The binder covered a largely helical surface of the bacterial ribonuclease VapC, where aromatic and aliphatic side chains lay among polar residues and exposed loop backbone. All structures and outcomes here were computed, with each substitution judged by how a model assessed the predicted interface, and none was measured.

Target sequence: MRLWILDTDTLSLFLHGEPNVCQRVSRVVPDELAVAIITVEEVLTGWYAEVRRARRDEQLVRAYAALQQAVEFFRFVRILPFNQDAVRRYHELRRQHRRVGTNDLRIAAIAMEHLGIVVTRNEGDFGVVEGLVTEDWSTLSE

Starting minibinder, 63 residues: MSRREKIIEVILKPLARLYGIEDEEEAKELRSEIEKLADKGYDPMQIYAIANDYVMEKQRKKR

Modelled complex:
């Protein structure tokens, strides 16, 4: 019934073993956890940039290994699409929130279309979006 | 490669790298824990989270 959508920063914390995020993920029913396609794009873009930045063979090998690992990992994650309904909502949000980053508004649009909760540490960007529910899993859940 | 084996590999390699697991016996122990979770039907995201906690606890005890 509930859907938690990890933003890119929170997914990174998860992959780096941050204990609070991992504990919450371990408790969530699999169908209730997802990422937006925008997060997939951001993660892959980051590793592609690392491949291009590598100056030594060992850096290049590590960068491609990380890219491959991300691709294989995303096969097992629920990924929400940026479809017609999401783009329509994004345009409404863009008109209202010109200072919020494009990718954050696209994630917000997807989340609102799914009645989902955005899991983020960035209340400043997501918190201005009326009707969007957010949670921060990097802090103790008390 | 089977789905089960793919899940195990997608989880084992990142955790071993993250925690610097180079000892073959430690890697086999971690793999065994991941296999148990996969056999119980946990989702890969859950397996990663639970196995992460297992490694963190084990690393804490070594120090």
């Amino acid at each position: 019934m509930r859907l938690w959508i990890l933003d890119t920063d929170t997914l990174s914390l998860f992959l780096h073993g941050e204990p609070n995020v991992c504990q919450r993920v371990s408790r969530v029913v699999p169908d209730e956890l997802a990422v937006a396609i925008i997060t997939v794009e951001e993660v892959l873009t980051g590793w592609y940039a690392e491949v291009r930045r590598a100056r030594r063979d060992e850096q290049l090998v590590r960068a491609y290994a990380a890219l491959q690992q991300a691709v294989e990992f995303f096969r097992f994650v629920r990924i929400l699409p940026f479809n017609q309904d999401a783009v329509r909502r994004y345009h409404e949000l863009r008109r209202q929130h010109r200072r919020v980053g494009t990718n954050d508004l696209r994630i917000a649009a997807i989340a609102m279309e799914h009645l989902g909760i955005v899991v983020t540490r960035n209340e400043g960007d997501f918190g201005v979006v009326e009707g969007l529910v957010t949670e921060d899993w990097s802090t103790l859940s008390e | 490669m089977s789905r089960r084996e793919k899940i195990i590999e997608v989880i084992l390699k990142p955790l071993a790298r993250l925690y610097g697991i180079e000892d073959e016996e430690e890697a086999k122990e971690l793999r065994s824990e991941i296999e148990k979770l996969a056999d119980k039907g946990y989702d890969p995201m859950q397996i990663y989270a639970i196995a992460n906690d297992y490694v963190m606890e084990k690393q804490r005890k070594k120090r």

The binder's first helix lay against target His16, Gln69, Glu72, Phe73 and Phe76. Its third helix reached target residues from Phe14 to Leu33, together with Phe73, Phe76 and Val77. Each mutant was compared with its parent, the best design up to that point.

## Ile7→Gln

Binder Ile7, in the first helix, rested against target Phe76. With glutamine there, predicted affinity was lower. Gln7 still reached the ring, but a polar amide was probably a poorer partner for it than a branched hydrocarbon. The parent was kept.

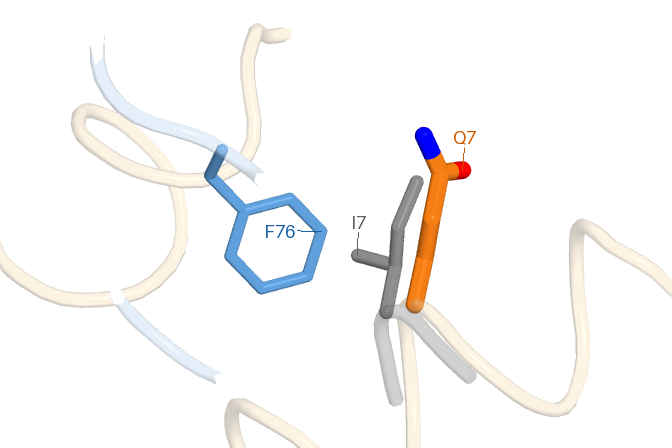
Ile7→Gln beside target Phe76, with the old side chain in gray, the new one in orange and target residues in blue. In every panel, a dashed line is a polar contact in that particular model; the text follows the consensus of the predictions, so the two can differ.

## Gln46→Thr

In the third helix, binder Gln46 hydrogen-bonded to the backbone of target Val28 and touched Pro30, both loop residues. Threonine sharply reduced predicted binding and was discarded. The mutant had no reliable placement on the target, perhaps because threonine was too short to make the same bond.

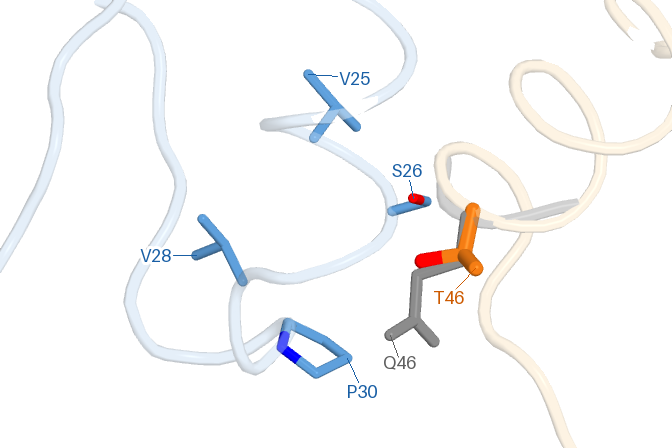
Gln46→Thr near target Val25, Ser26, Val28 and Pro30.

## Tyr48→Met

Binder Tyr48, also in the third helix, lay against target Phe14 and Leu15 and hydrogen-bonded to the Leu15 backbone. Computed binding went down steeply with methionine, so tyrosine stayed. No dependable complex emerged. Although hydrophobic, methionine lacked the ring and hydroxyl that presumably secured this site.

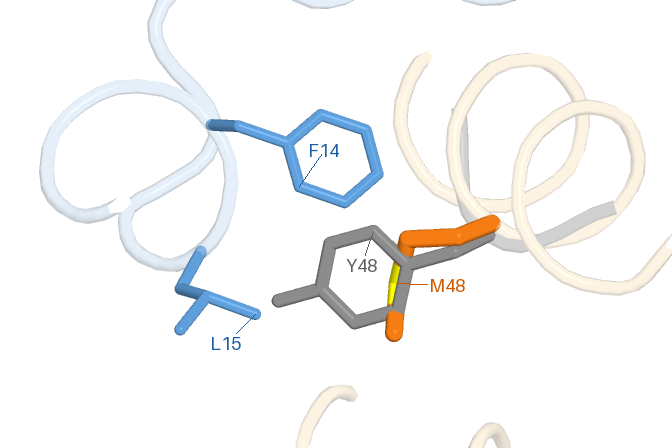
Tyr48→Met, laid onto the parent's pose, beside target Phe14 and Leu15.

## Gln46→Tyr

This mutant put tyrosine in place of the binder glutamine that met target Val28 and Pro30. The modelled interaction got much weaker, and the substitution was dropped. The binding geometry was uncertain; a rigid ring may have been unable to aim its hydroxyl where the flexible glutamine had placed its amide.

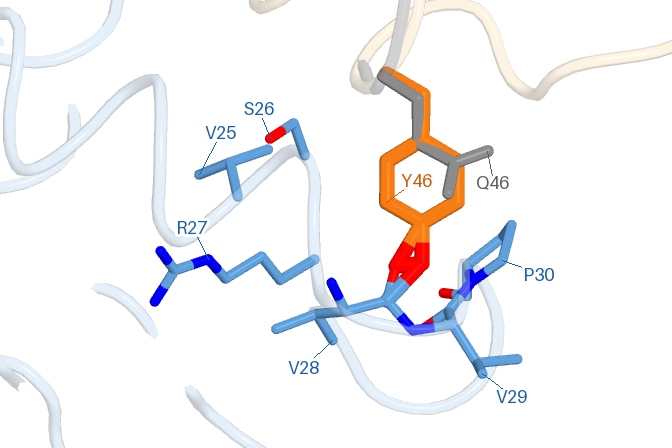
Gln46→Tyr beside target residues Val25 to Pro30.

## Met45→Phe

Binder Met45, early in the third helix, sat among target Phe14, Leu33, Phe73 and Val77. Predicted affinity was far lower with phenylalanine, and methionine was retained. Phe45 kept those neighbours and added target Leu11, so the contacts alone did not explain the loss. The pocket may have needed a slender, flexible chain.

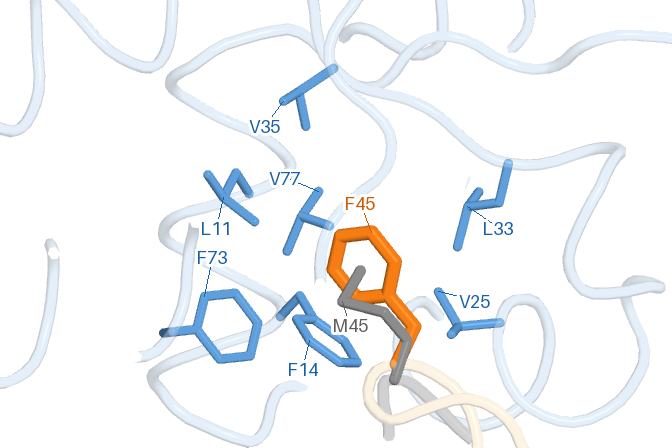
Met45→Phe among target Leu11, Phe14, Leu33, Phe73 and Val77.

## Met56→Lys

Farther along that helix, binder Met56 covered target Pro19. Lysine greatly reduced predicted binding and was not adopted. Lys56 left Pro19 and hydrogen-bonded to the backbone of target Gly17, while binder Asn52 lost its hold on that glycine and binder Ile50 met target Ser26. The new contacts apparently did not make up for the lost nonpolar cover on the proline.

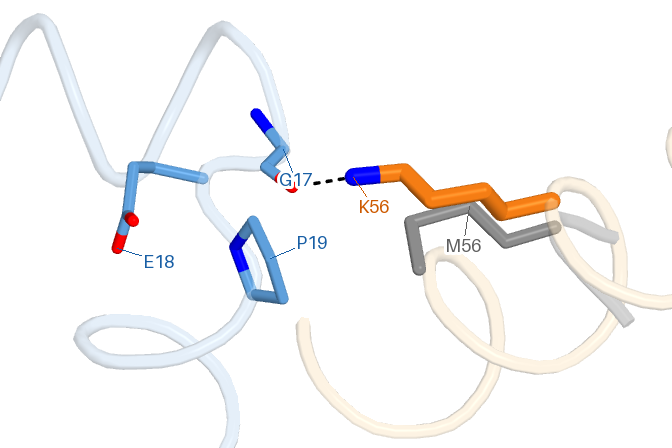
Met56→Lys near target Gly17, Glu18 and Pro19.

## Tyr48→Asn

Asparagine replaced the binder tyrosine that lay on target Phe14 and Leu15. Computed binding fell a long way, leaving the parent in place. The mutant could not be positioned with confidence. Its amide could form hydrogen bonds, but probably lacked tyrosine's reach and broad nonpolar face.

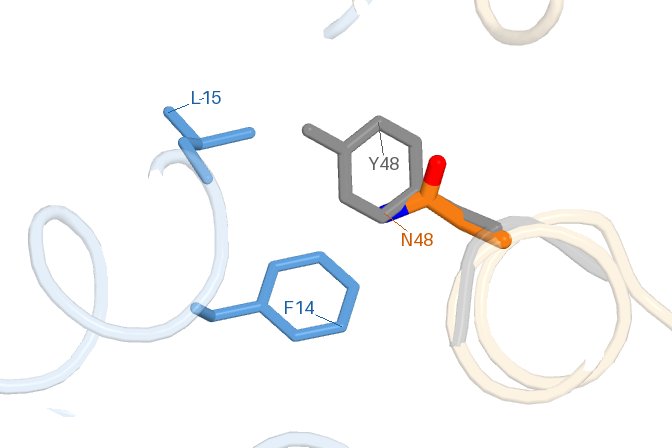
Tyr48→Asn, laid onto the parent's pose, with target Phe14 and Leu15.

## Asn52→Gln

Binder Asn52, in the third helix, touched target Gly17 and Cys22 and hydrogen-bonded to the Gly17 backbone. Glutamine made the modelled interaction far weaker and was rejected. No trustworthy arrangement was found. Since the amide was preserved, the extra methylene may have been too much for a close-fitting site.

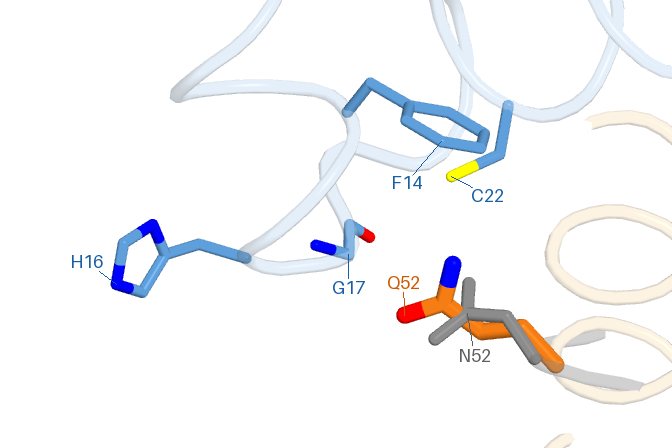
Asn52→Gln near target Phe14, His16, Gly17 and Cys22.

## Tyr48→Ser

Serine was tried at binder position 48, where tyrosine contacted target Phe14 and Leu15. Predicted affinity was much lower, and the parent stood. The complex was again poorly defined. Taken with methionine and asparagine, this suggested that neither hydrophobicity nor a polar group was enough without the long aromatic scaffold.

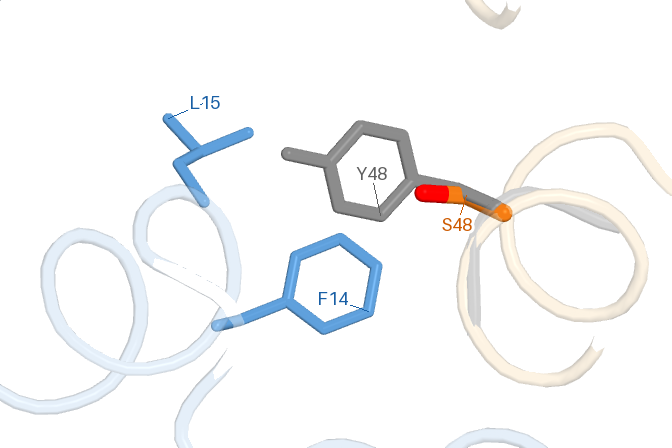
Tyr48→Ser, laid onto the parent's pose, next to target Phe14 and Leu15.

## Leu18→Ile

In the first helix, binder Leu18 leaned on target His16. Its isomer isoleucine reduced predicted binding and was set aside. Ile18 touched the same histidine, so the contacts offered no explanation, though branching nearer the backbone may have suited the helix or the fit less well.

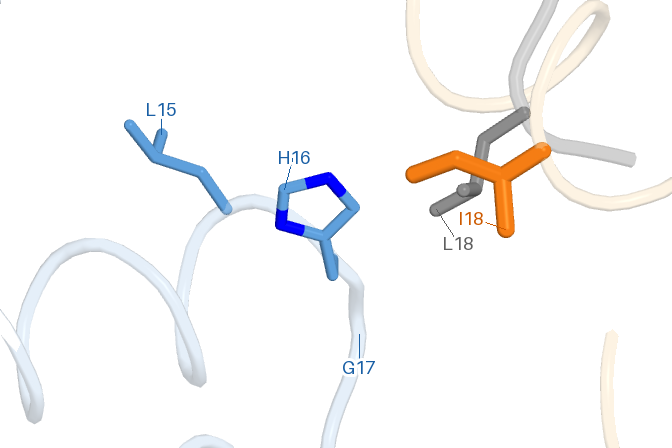
Leu18→Ile beside target Leu15, His16 and Gly17.

## Lys6→Asp

Binder Lys6, in the first helix, only grazed target Phe76. With aspartate, predicted binding was essentially unchanged, and lysine remained. Asp6 formed a salt bridge with target Arg75 and contacted Phe76. At the rim of the interface, competition from water may have left such a charge pair worth little.

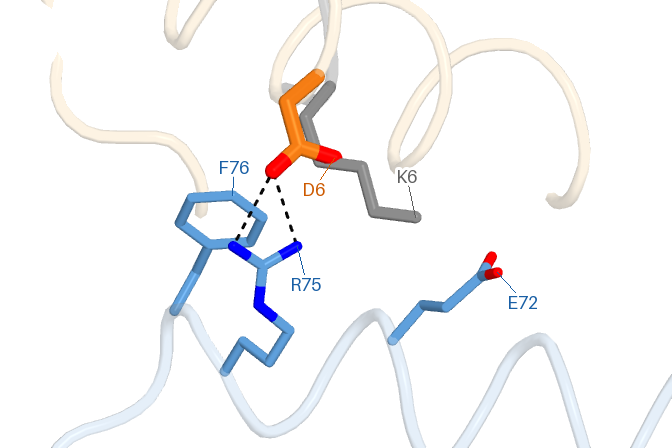
Lys6→Asp near target Glu72, Arg75 and Phe76.

## Gln46→Phe

Phenylalanine took the place of binder Gln46, the partner of target Val28 and Pro30. Computed binding dropped heavily, and glutamine was kept. This mutant also lacked a well-defined orientation. Small and large replacements had fared alike, pointing to glutamine's backbone hydrogen bond as the likely requirement.

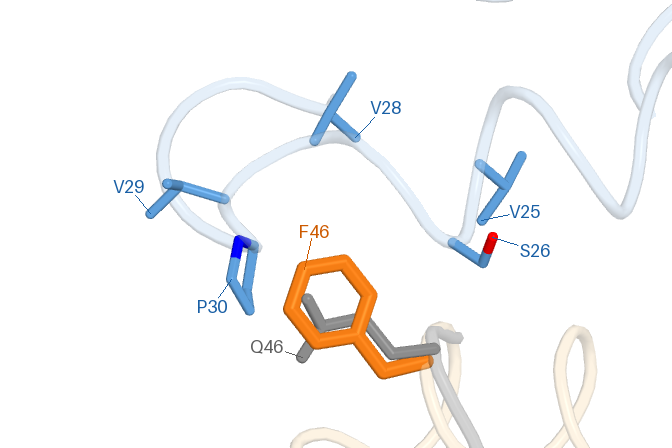
Gln46→Phe beside target Val25, Ser26, Val28, Val29 and Pro30.

## Asp53→Leu

Binder Asp53, in the third helix, had no consistent contact with the target. Leucine raised predicted affinity, and this mutant became the parent. Leu53 settled against target Pro19, Cys22 and Gln23. Binder Ala49 also gained target Phe14 and binder Ile50 gained target Ser26, while binder Asn52 lost its hydrogen bond to target Gly17. Covering a largely nonpolar patch, which a carboxylate suited poorly, probably outweighed that loss.

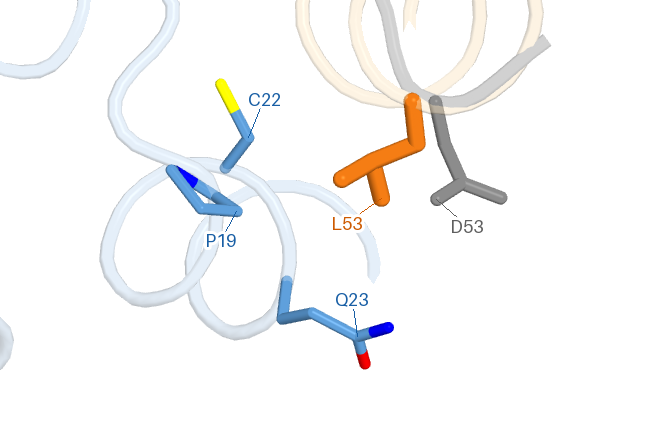
Asp53→Leu with target Pro19, Cys22 and Gln23.

## Pro14→Met

Binder Pro14, within the first helix, touched target Gln69. The modelled interaction got stronger with methionine, which was carried forward alongside Leu53. Met14 kept the Gln69 contact and extended to target Phe73. The added hydrophobic contact probably helped, and removing a proline may also have steadied the helix.

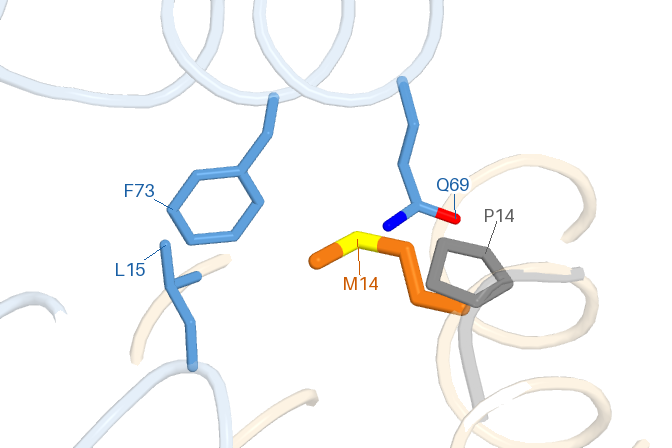
Pro14→Met near target Leu15, Gln69 and Phe73.

## Ile50→Leu

In the parent's third helix, binder Ile50 lay against target Ser26. Leucine left computed binding about level, so isoleucine stayed. Leu50 met the same serine, suggesting that this contact cared little about where the side chain branched.

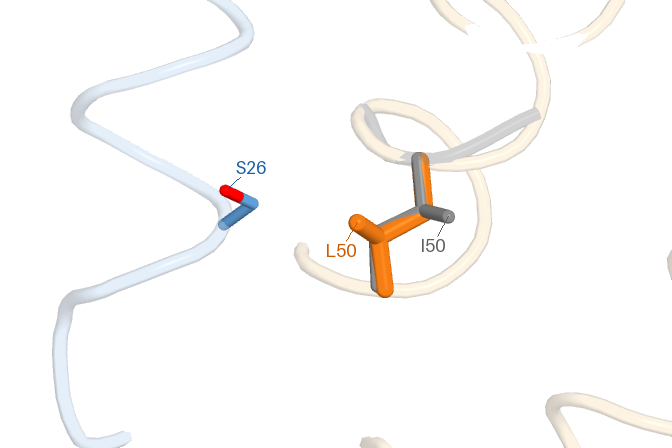
Ile50→Leu beside target Ser26.

## Lys6→Gln

Glutamine was substituted for binder Lys6, which made only glancing contact with target Phe76. Predicted affinity scarcely moved, and the parent was retained. Gln6 hydrogen-bonded to target Arg75, but as with aspartate, a polar link at this edge seemed to add little.

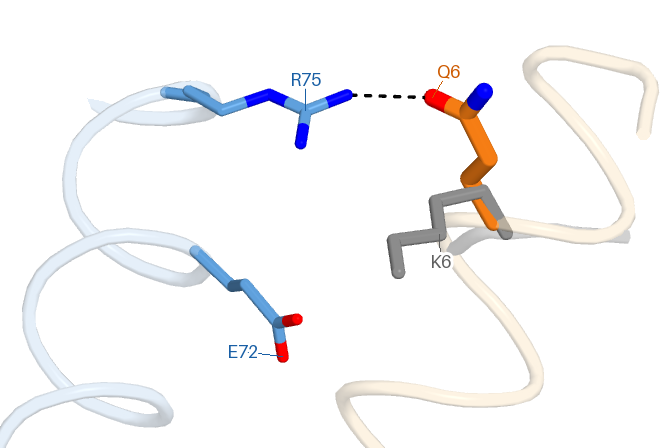
Lys6→Gln near target Glu72 and Arg75.

## What the predictions favored

The best design carried Asp53→Leu and Pro14→Met. Its interface was confidently modelled, and its predicted affinity was far higher than that of the starting binder.

Final sequence: MSRREKIIEVILKMLARLYGIEDEEEAKELRSEIEKLADKGYDPMQIYAIANLYVMEKQRKKR

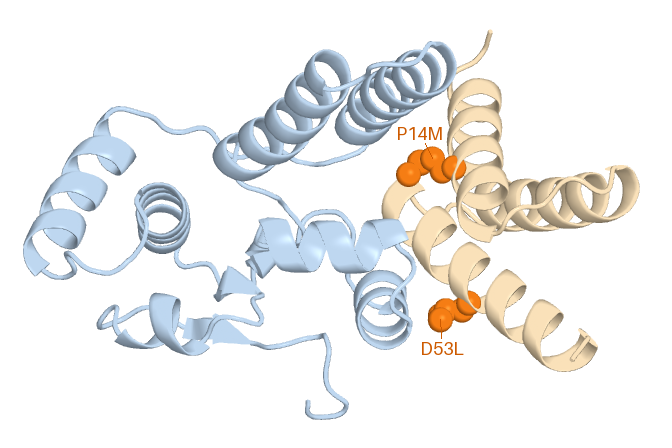
The whole final complex, with the target in pale blue, the binder in pale orange and the side chains that differ from the start as orange spheres.

The predictions favored a binder whose third helix carried much of the interface through closely fitted side chains. Binder Met45 supplied a flexible hydrophobic chain for the pocket of target Phe14, Leu33, Phe73 and Val77. Binder Gln46 offered a long amide to the target Val28 backbone, and binder Tyr48 brought both a ring and a hydrogen bond to the target Phe14 and Leu15 site. Binder position 52 preferred the shorter amide, asparagine, even though its hydrogen bond proved dispensable.

Around these, the predictions favored nonpolar cover: binder Leu53 and Met56 over target Pro19, binder Met14 toward target Phe73, binder Ile7 on target Phe76 and binder Leu18 on target His16. Binder positions 6 and 50 tolerated the substitutions tried, and polar links to target Arg75 brought no clear predicted gain. The changes to avoid were rings at binder positions 45 and 46, shortening Gln46, lengthening Asn52, removing the Tyr48 ring, exchanging Leu18 for isoleucine, and placing polar or charged side chains against target Phe76 from position 7 or against the target Pro19 patch.